Engineer: The target is the DUF2147 domain-containing protein from Candidatus Opimibacter skivensis.

Target sequence: MKTLLSTLIFFLMGLTSIYPQDYSLVGTWQGTKDGETGKFIFDKKGYAIMDQGGEKIGGKKYIAQGMTLKVIYDVNPTTDPKTIDFIIKKVDDDTEITRMVGIYKFVNEKTLILNLNTLDKVRPRKFDPHGEDQIVLSKIR

Starting nanobody, numbered sequentially: QVQLVETGGGLVQPGGSLRLSCTASGFISNVLQKTWYRQAPGKQRELVAVIMTFLGGSNYTDSVRGRFTISRDNTKNMVYLQMNSLKPEDTAVYYCNVFLSDSWGQGTQVTVSS

Analyst: Every structure and binding outcome here is a computed prediction, not a measurement.

Engineer: Would Thr53Tyr with Asn59Ala, both in CDR2, be a step backward?

Analyst: Yes, predicted binding worsens sharply, and the mutant has no reliable placement. In the parent sequence, Thr53 grazes target Gln52 and Ile57, while Asn59 touches target Leu119 and hydrogen-bonds to Asp133. Tyrosine may be too bulky, and alanine cannot make that bond. We keep the starting sequence.

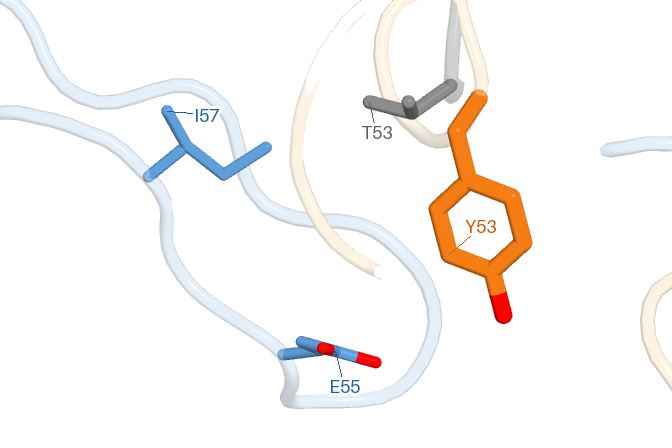
Thr53Tyr is overlaid on the parent pose near target Glu55 and Ile57, with the old side chain gray, the new one orange and target residues blue. Only one of the repeated predictions is pictured each time, with dashes for its possible hydrogen bonds; the text counts only contacts that most of the models share.

Engineer: If the binder carried Phe54Tyr, Leu55Tyr and Gly56Met in CDR2, plus Phe99Val in CDR3, would binding get stronger?

Analyst: No, predicted binding stays about the same, so none is adopted. Tyr55 spreads onto target Lys33, Phe40 and Leu137, and Met56 reaches target Phe40, Met100 and Ile135. However, Tyr54 loses target Phe40 and the smaller Val99 loses target Ile88. Gains and losses may cancel.

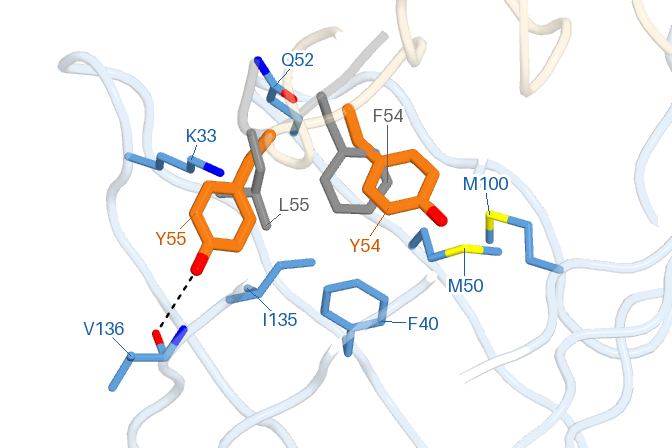
Leu55Tyr and Phe54Tyr are shown with target Lys33, Phe40, Met50 and Ile135.

Engineer: What is the expected outcome of Asn30Gly in CDR1, together with Met52Leu and Thr53Val in CDR2 and Phe99Leu?

Analyst: Likely much improved, and this mutant becomes the parent sequence. Asn30 rests against target Tyr62, whereas Gly30 hydrogen-bonds to it through the backbone, perhaps helped by glycine's flexibility. Leu52 trades target Met100 and Thr118 for Leu116. Val53 makes only light contact, and Leu99 gives up target Ile88 and Thr98. The contacts don't readily explain so large a gain.

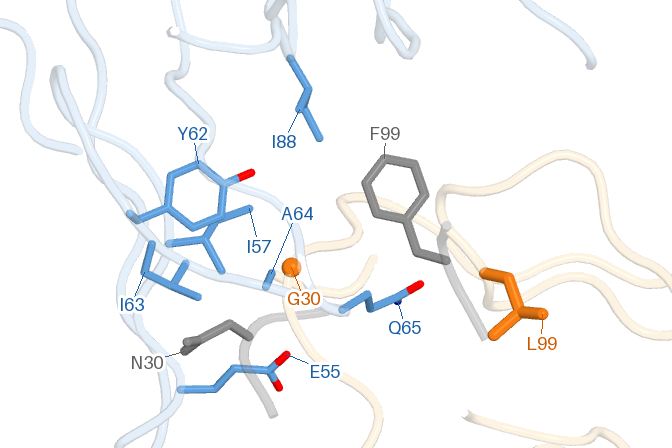
Asn30Gly and Phe99Leu are shown with target Tyr62, Gln65 and Ile88.

Engineer: Would Gly56Gln with Val98Asn in CDR3 set us back?

Analyst: Yes, a long way in the prediction, with no dependable binding position, so both are dropped. Gly56 lies near target Lys33 and Ile135, and Val98's backbone bonds to target Gln65. Methionine was tolerated at 56 in another combination, so the new polar groups seem a likelier problem than size alone.

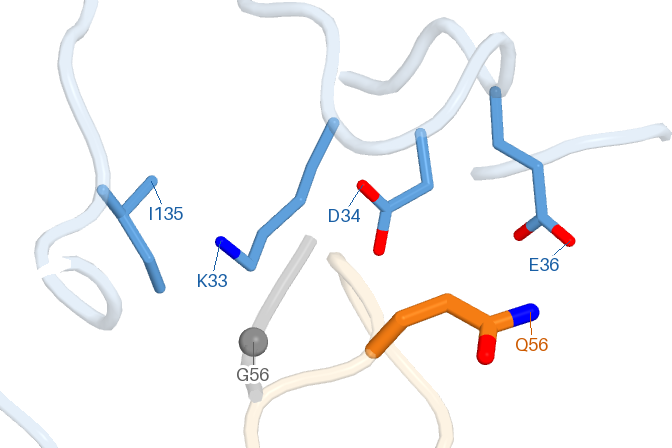
Gly56Gln is overlaid on the parent pose beside target Lys33, Glu36 and Ile135.

Engineer: Would Phe27Leu, Ser29Arg and Gln33Leu in CDR1, plus Gly57His in CDR2, strengthen binding?

Analyst: Yes, it is predicted to get stronger, and all four carry forward. Where Gly57 hardly meets the target, histidine hydrogen-bonds to the backbone of target Leu116 and lies against Asp133 and Ile135. Its ring suits a spot that mixes polar and greasy groups. Leu33 adds contact with target Thr118. Leu27 only brushes target Gln65, and Arg29 loses serine's backbone bond to it. His57 and Leu33 are plausible contributors, though neither is tested alone.

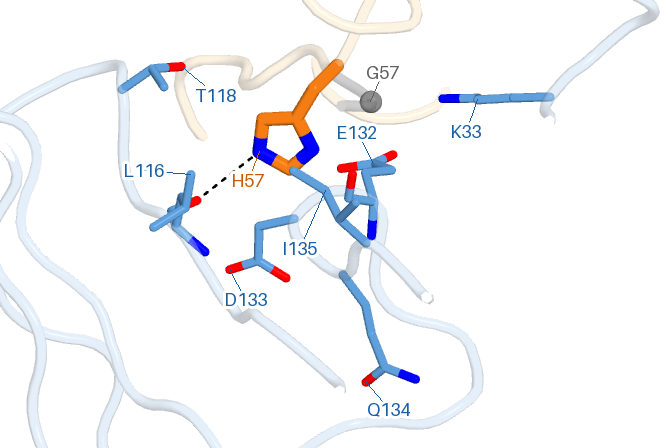
Gly57His is shown with target Leu116, Asp133 and Ile135.

Engineer: What should we expect from Ile28Thr in CDR1 with Leu100Gly in CDR3?

Analyst: Likely improved, giving a new parent sequence. Position 28 has no lasting target contact either way, and Gly100 gives up leucine's packing against target Met67 and Ile97. Elsewhere, Leu27 gains a backbone bond to target Gln65, Val98 touches that same residue, and Val53 reaches target Met50. The benefit may be indirect, through loops settling differently.

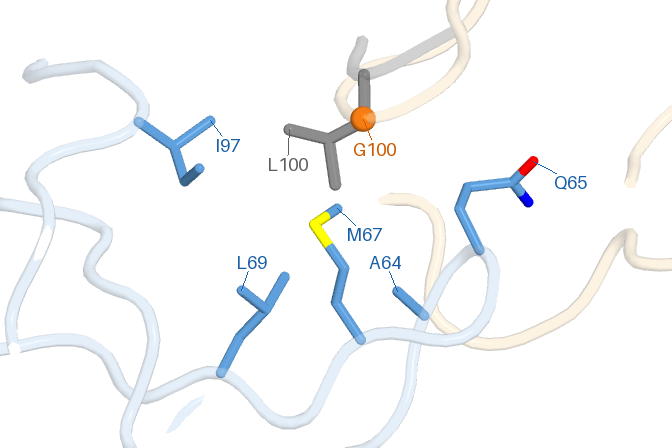
Leu100Gly is shown with target Gln65, Met67 and Ile97.

Engineer: Would Arg29Asn, Leu32Tyr and Leu33Asp in CDR1, with Leu55Gln, be a step backward?

Analyst: Yes, a large predicted one, leaving no trustworthy pose, so we discard them. Arg29 has only glancing contacts, but Leu32 sits against target Met50, Ile57 and Ile88, Leu33 against target Thr118, and Leu55 along target Gly31 to Lys33. Burying polar or charged groups in place of these leucines is probably costly.

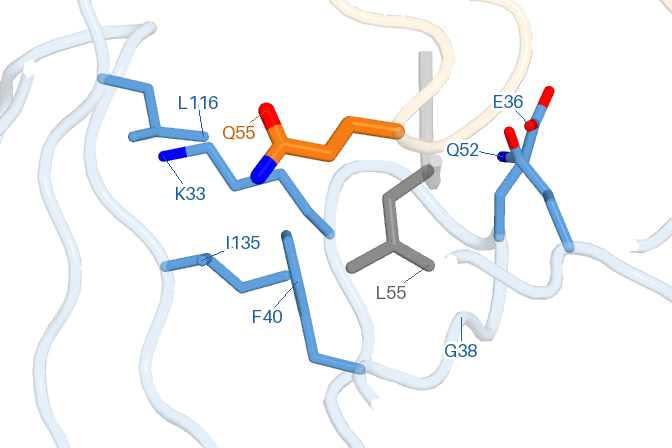
Leu55Gln is shown with target Lys33, Gly38 and Gln52.

Engineer: If CDR1 carried Gly30Lys and Leu32Ile, would it bind more strongly?

Analyst: No, it is predicted to weaken, and the parent sequence stays. Lys30 keeps glycine's backbone bond to target Glu55 and adds bonds to Gln52 and Tyr62. Ile32 keeps leucine's partners and adds target Tyr62. Yet Leu27 loses its bond to target Gln65, and Val98 and Leu99 lose target Gln65 and Thr98, respectively. Local gains may come at the expense of the wider fit.

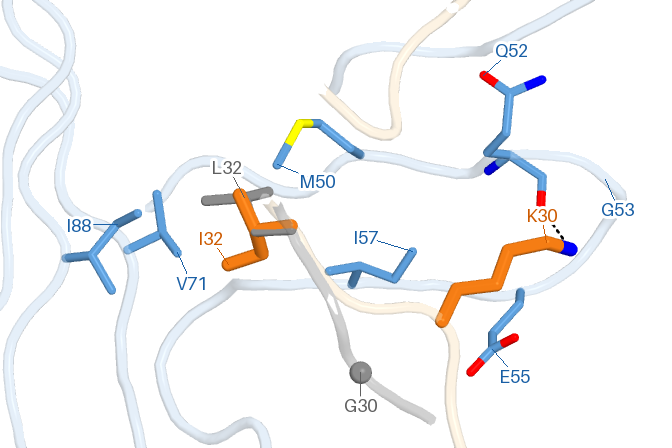
Leu32Ile and Gly30Lys are shown with target Met50, Gln52, Glu55 and Ile57.

Engineer: Give me the expected outcome of Leu27Phe, Leu52Met, Leu55Phe and His57Ile.

Analyst: Likely much impaired, so none is kept. Phe27 still holds target Gln65, while Met52 exchanges target Met100 and Thr118 for Phe40. Phe55 reaches target Phe40 and Leu137 but loses the backbone bond to Gln52. Isoleucine's side chain cannot reproduce His57's bond to target Leu116. The extra greasy contact apparently fails to repay these losses.

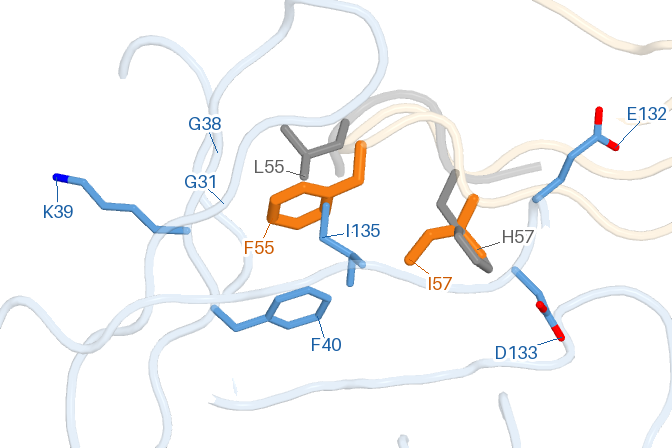
Leu55Phe and His57Ile are shown with target Gly38, Phe40, Asp133 and Ile135.

Engineer: Would Leu27Phe, His57Gly, Ser58Thr and Leu99Phe lose ground?

Analyst: Yes, predicted binding worsens greatly, and we drop them. Phe27 loses the bond to target Gln65, and Gly57 forfeits histidine's bond and packing. Thr58, in CDR2, merely skims target Glu132 and Asp133, while Phe99 swaps target Ile97 for Ile88. The lost anchors in CDR1 and CDR2 could explain the decline.

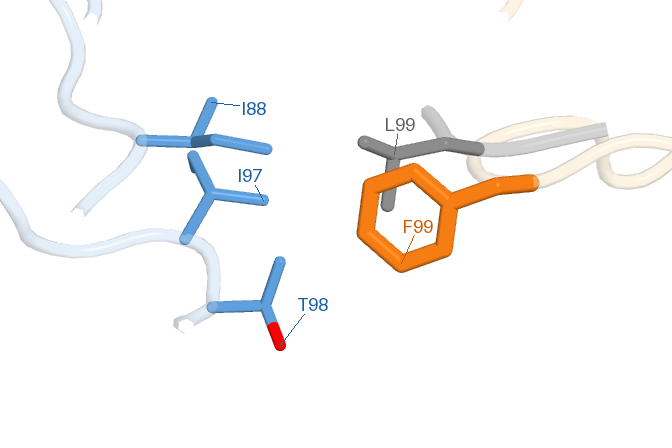
Leu99Phe is shown with target Ile88, Ile97 and Thr98.

Engineer: Would binding get stronger with Arg29Gly, Val31Thr and Leu32Ile in CDR1, plus His57Leu?

Analyst: No, the prediction is weaker, so the parent sequence stands. With Gly29, CDR1 forms new backbone bonds to target Ile63, Gln65 and Gly66, and Thr31 bonds to target Tyr62. But Leu27 and Gly30 lose their bonds, Ile32 leaves target Met50, and Leu57 abandons histidine's partners for target Lys33. The new bonds seem insufficient compensation.

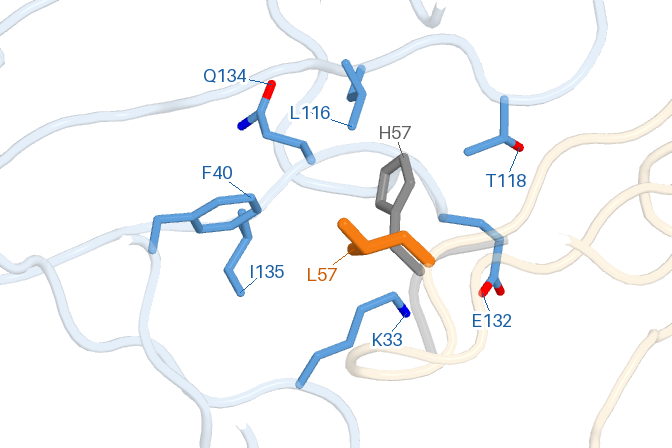
His57Leu is shown with target Lys33, Leu116 and Ile135.

Engineer: What is the forecast for Leu27Phe, Arg29Gly and Lys34Leu, all in CDR1, with His57Leu?

Analyst: Likely far poorer, and none carries forward. Phe27 touches target Gln65 without the backbone bond, Gly29 no longer approaches target Glu55, and Leu57 only grazes target Lys33 and Glu132. Position 34 stays clear of the target, so any effect there is presumably indirect. Val53 also loses target Met50 and Gln52, suggesting a looser fit.

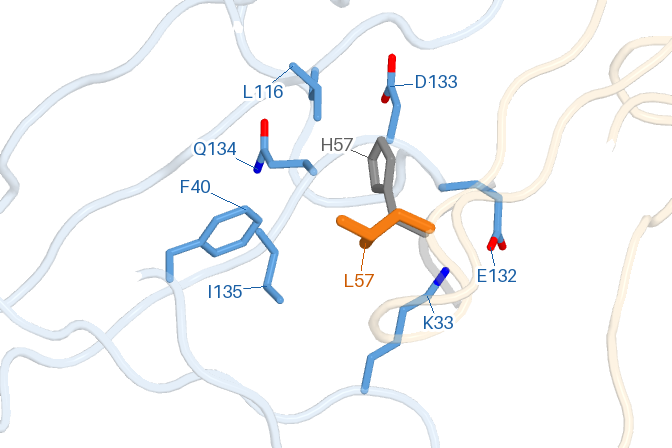
His57Leu is shown with target Lys33, Leu116 and Glu132.

Engineer: Would Val50Phe and Gly56Gln in CDR2, with Gly100Lys and Ser101Gly in CDR3, be a step backward?

Analyst: Yes, a big one by prediction, with no credible bound arrangement, so we leave them. Val50 already meets target Thr118 and Leu119, where phenylalanine may not fit. Lys100 adds charge near target Met67, and Gly101 removes a side chain at a target Gln65 contact. Both Gln56 mutants fare badly, but each carries other mutations.

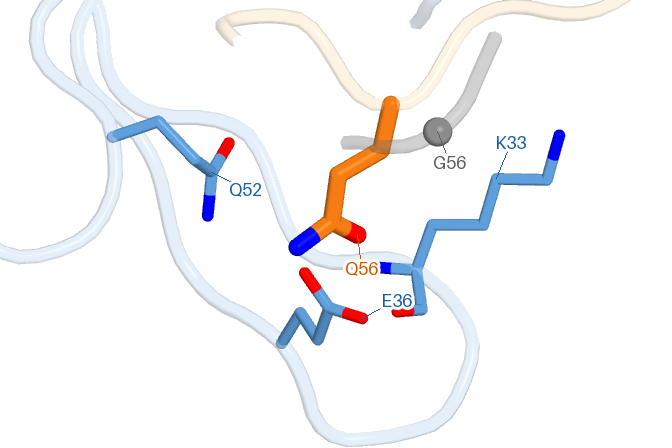
Gly56Gln is overlaid on the parent pose near target Lys33, Glu36 and Gln52.

Engineer: Would Arg29His, Val53Gln, Val98Ala and Leu99Gly tighten binding?

Analyst: No, it is expected to weaken considerably, and they are rejected. His29 stays peripheral. Gln53 keeps target Ile57 but loses Met50 and Gln52. Ala98 trades packing for a backbone bond to target Gln65, and Gly99 gives up target Ile97 and Thr98. Lost hydrophobic contact is a plausible cause.

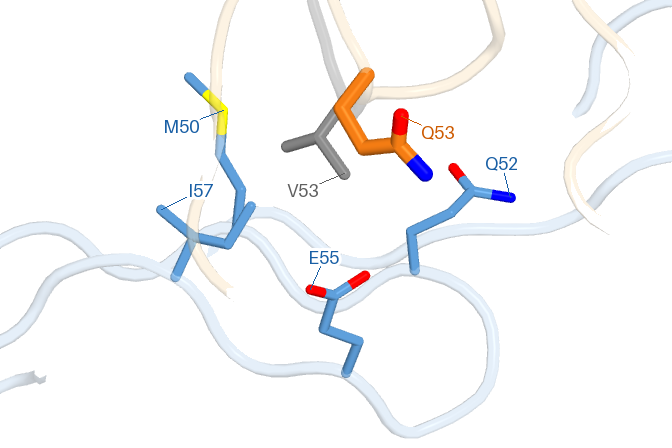
Val53Gln is shown with target Met50, Gln52 and Ile57.

Engineer: How should Arg29Ser with His57Ile compare with the parent sequence?

Analyst: Likely impaired, so neither is adopted. Ser29 only brushes target Ile63 and Ala64. Ile57 retains target Asp133 but loses Ile135 and the Leu116 bond. Leu27 and Gly30 lose their backbone bonds too, so the cost could lie in either loop.

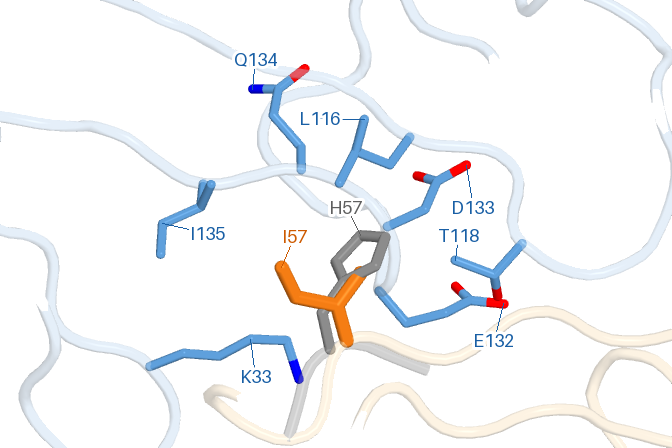
His57Ile is shown with target Leu116, Asp133 and Ile135.

Engineer: Would Leu52Asn, Val53Tyr, Phe54Tyr and Ser101Asp be a setback?

Analyst: Yes, a severe predicted one, without a convincing pose, so we discard them. Leu52 and Val53 both meet target Met50, Phe54 nestles among target Phe40, Met50, Ile135 and Leu137, and Ser101 touches target Gln65. Asparagine may be too polar for this patch, and Tyr53 too large. Tyr54 was tolerated in an earlier combination, making it a weaker suspect.

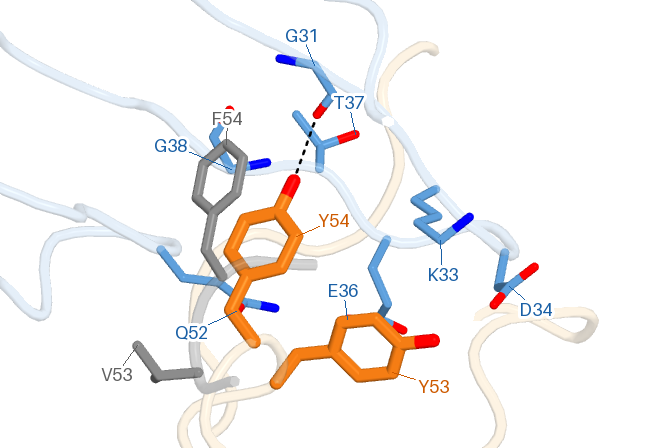
Phe54Tyr and Val53Tyr are shown with target Gly31, Gly38 and Gln52.

Engineer: If the binder carried Leu32Trp, Phe54Trp, Leu55His and His57Leu, would it bind more strongly?

Analyst: No, predicted binding weakens greatly, and the parent sequence stays. Trp32 reaches further, to target Phe40, Val71 and Phe86, and Trp54 keeps most of phenylalanine's partners. But His55 loses the bond to target Gln52, Leu57 loses the bond to target Leu116, and Leu52 leaves target Met50 and Thr118. The large rings may displace their neighbors.

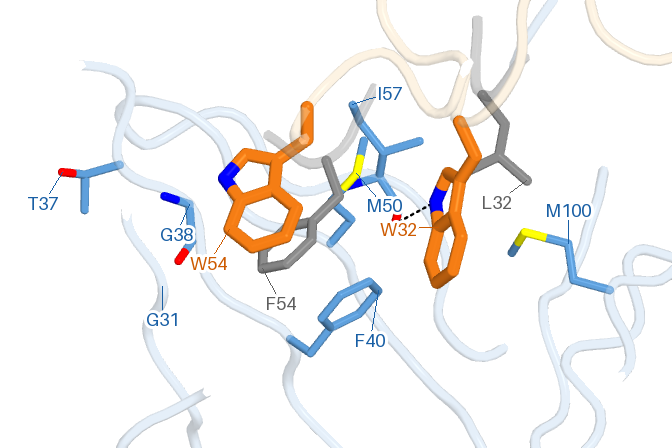
Phe54Trp and Leu32Trp are shown with target Gly38, Phe40, Met50 and Ile57.

Engineer: Which design comes out best overall?

Analyst: The sixth mutant, which has a confidently modelled interface and is predicted to bind far better than the start. It carries Phe27Leu, Ile28Thr, Ser29Arg, Asn30Gly, Gln33Leu, Met52Leu, Thr53Val, Gly57His, Phe99Leu and Leu100Gly.

Final sequence: QVQLVETGGGLVQPGGSLRLSCTASGLTRGVLLKTWYRQAPGKQRELVAVILVFLGHSNYTDSVRGRFTISRDNTKNMVYLQMNSLKPEDTAVYYCNVLGSDSWGQGTQVTVSS

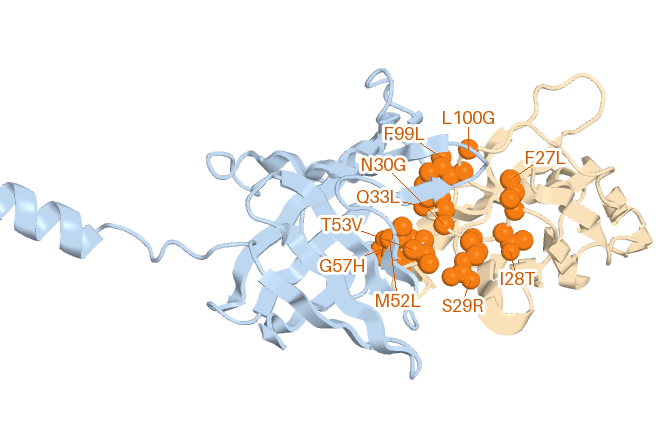
The final complex shows the target in pale blue and the binder in pale orange, with side chains that differ from the start as orange spheres.

Engineer: What does this target want from a binder?

Analyst: The predictions favor a hydrophobic center of Leu32, Leu52, Val53 and Phe54 around target Met50, with Leu55 alongside. Leu33 and Val50 cover target Thr118, and Leu99 meets target Ile97 and Thr98. Around these, they favor backbone bonds from Leu27 to target Gln65 and from Gly30 to target Glu55, a small residue at 100, and histidine at 57 bonding to target Leu116. Every mutant replacing that histidine fares worse. Framework Arg72 also keeps its salt bridge to target Glu36.

The predictions argue against polar replacements in the hydrophobic center, bulk at 32 or 53, and glutamine at 56, and extra contacts alone do not earn a better outcome. Because the mutations always come in groups, these preferences for individual positions remain inferences.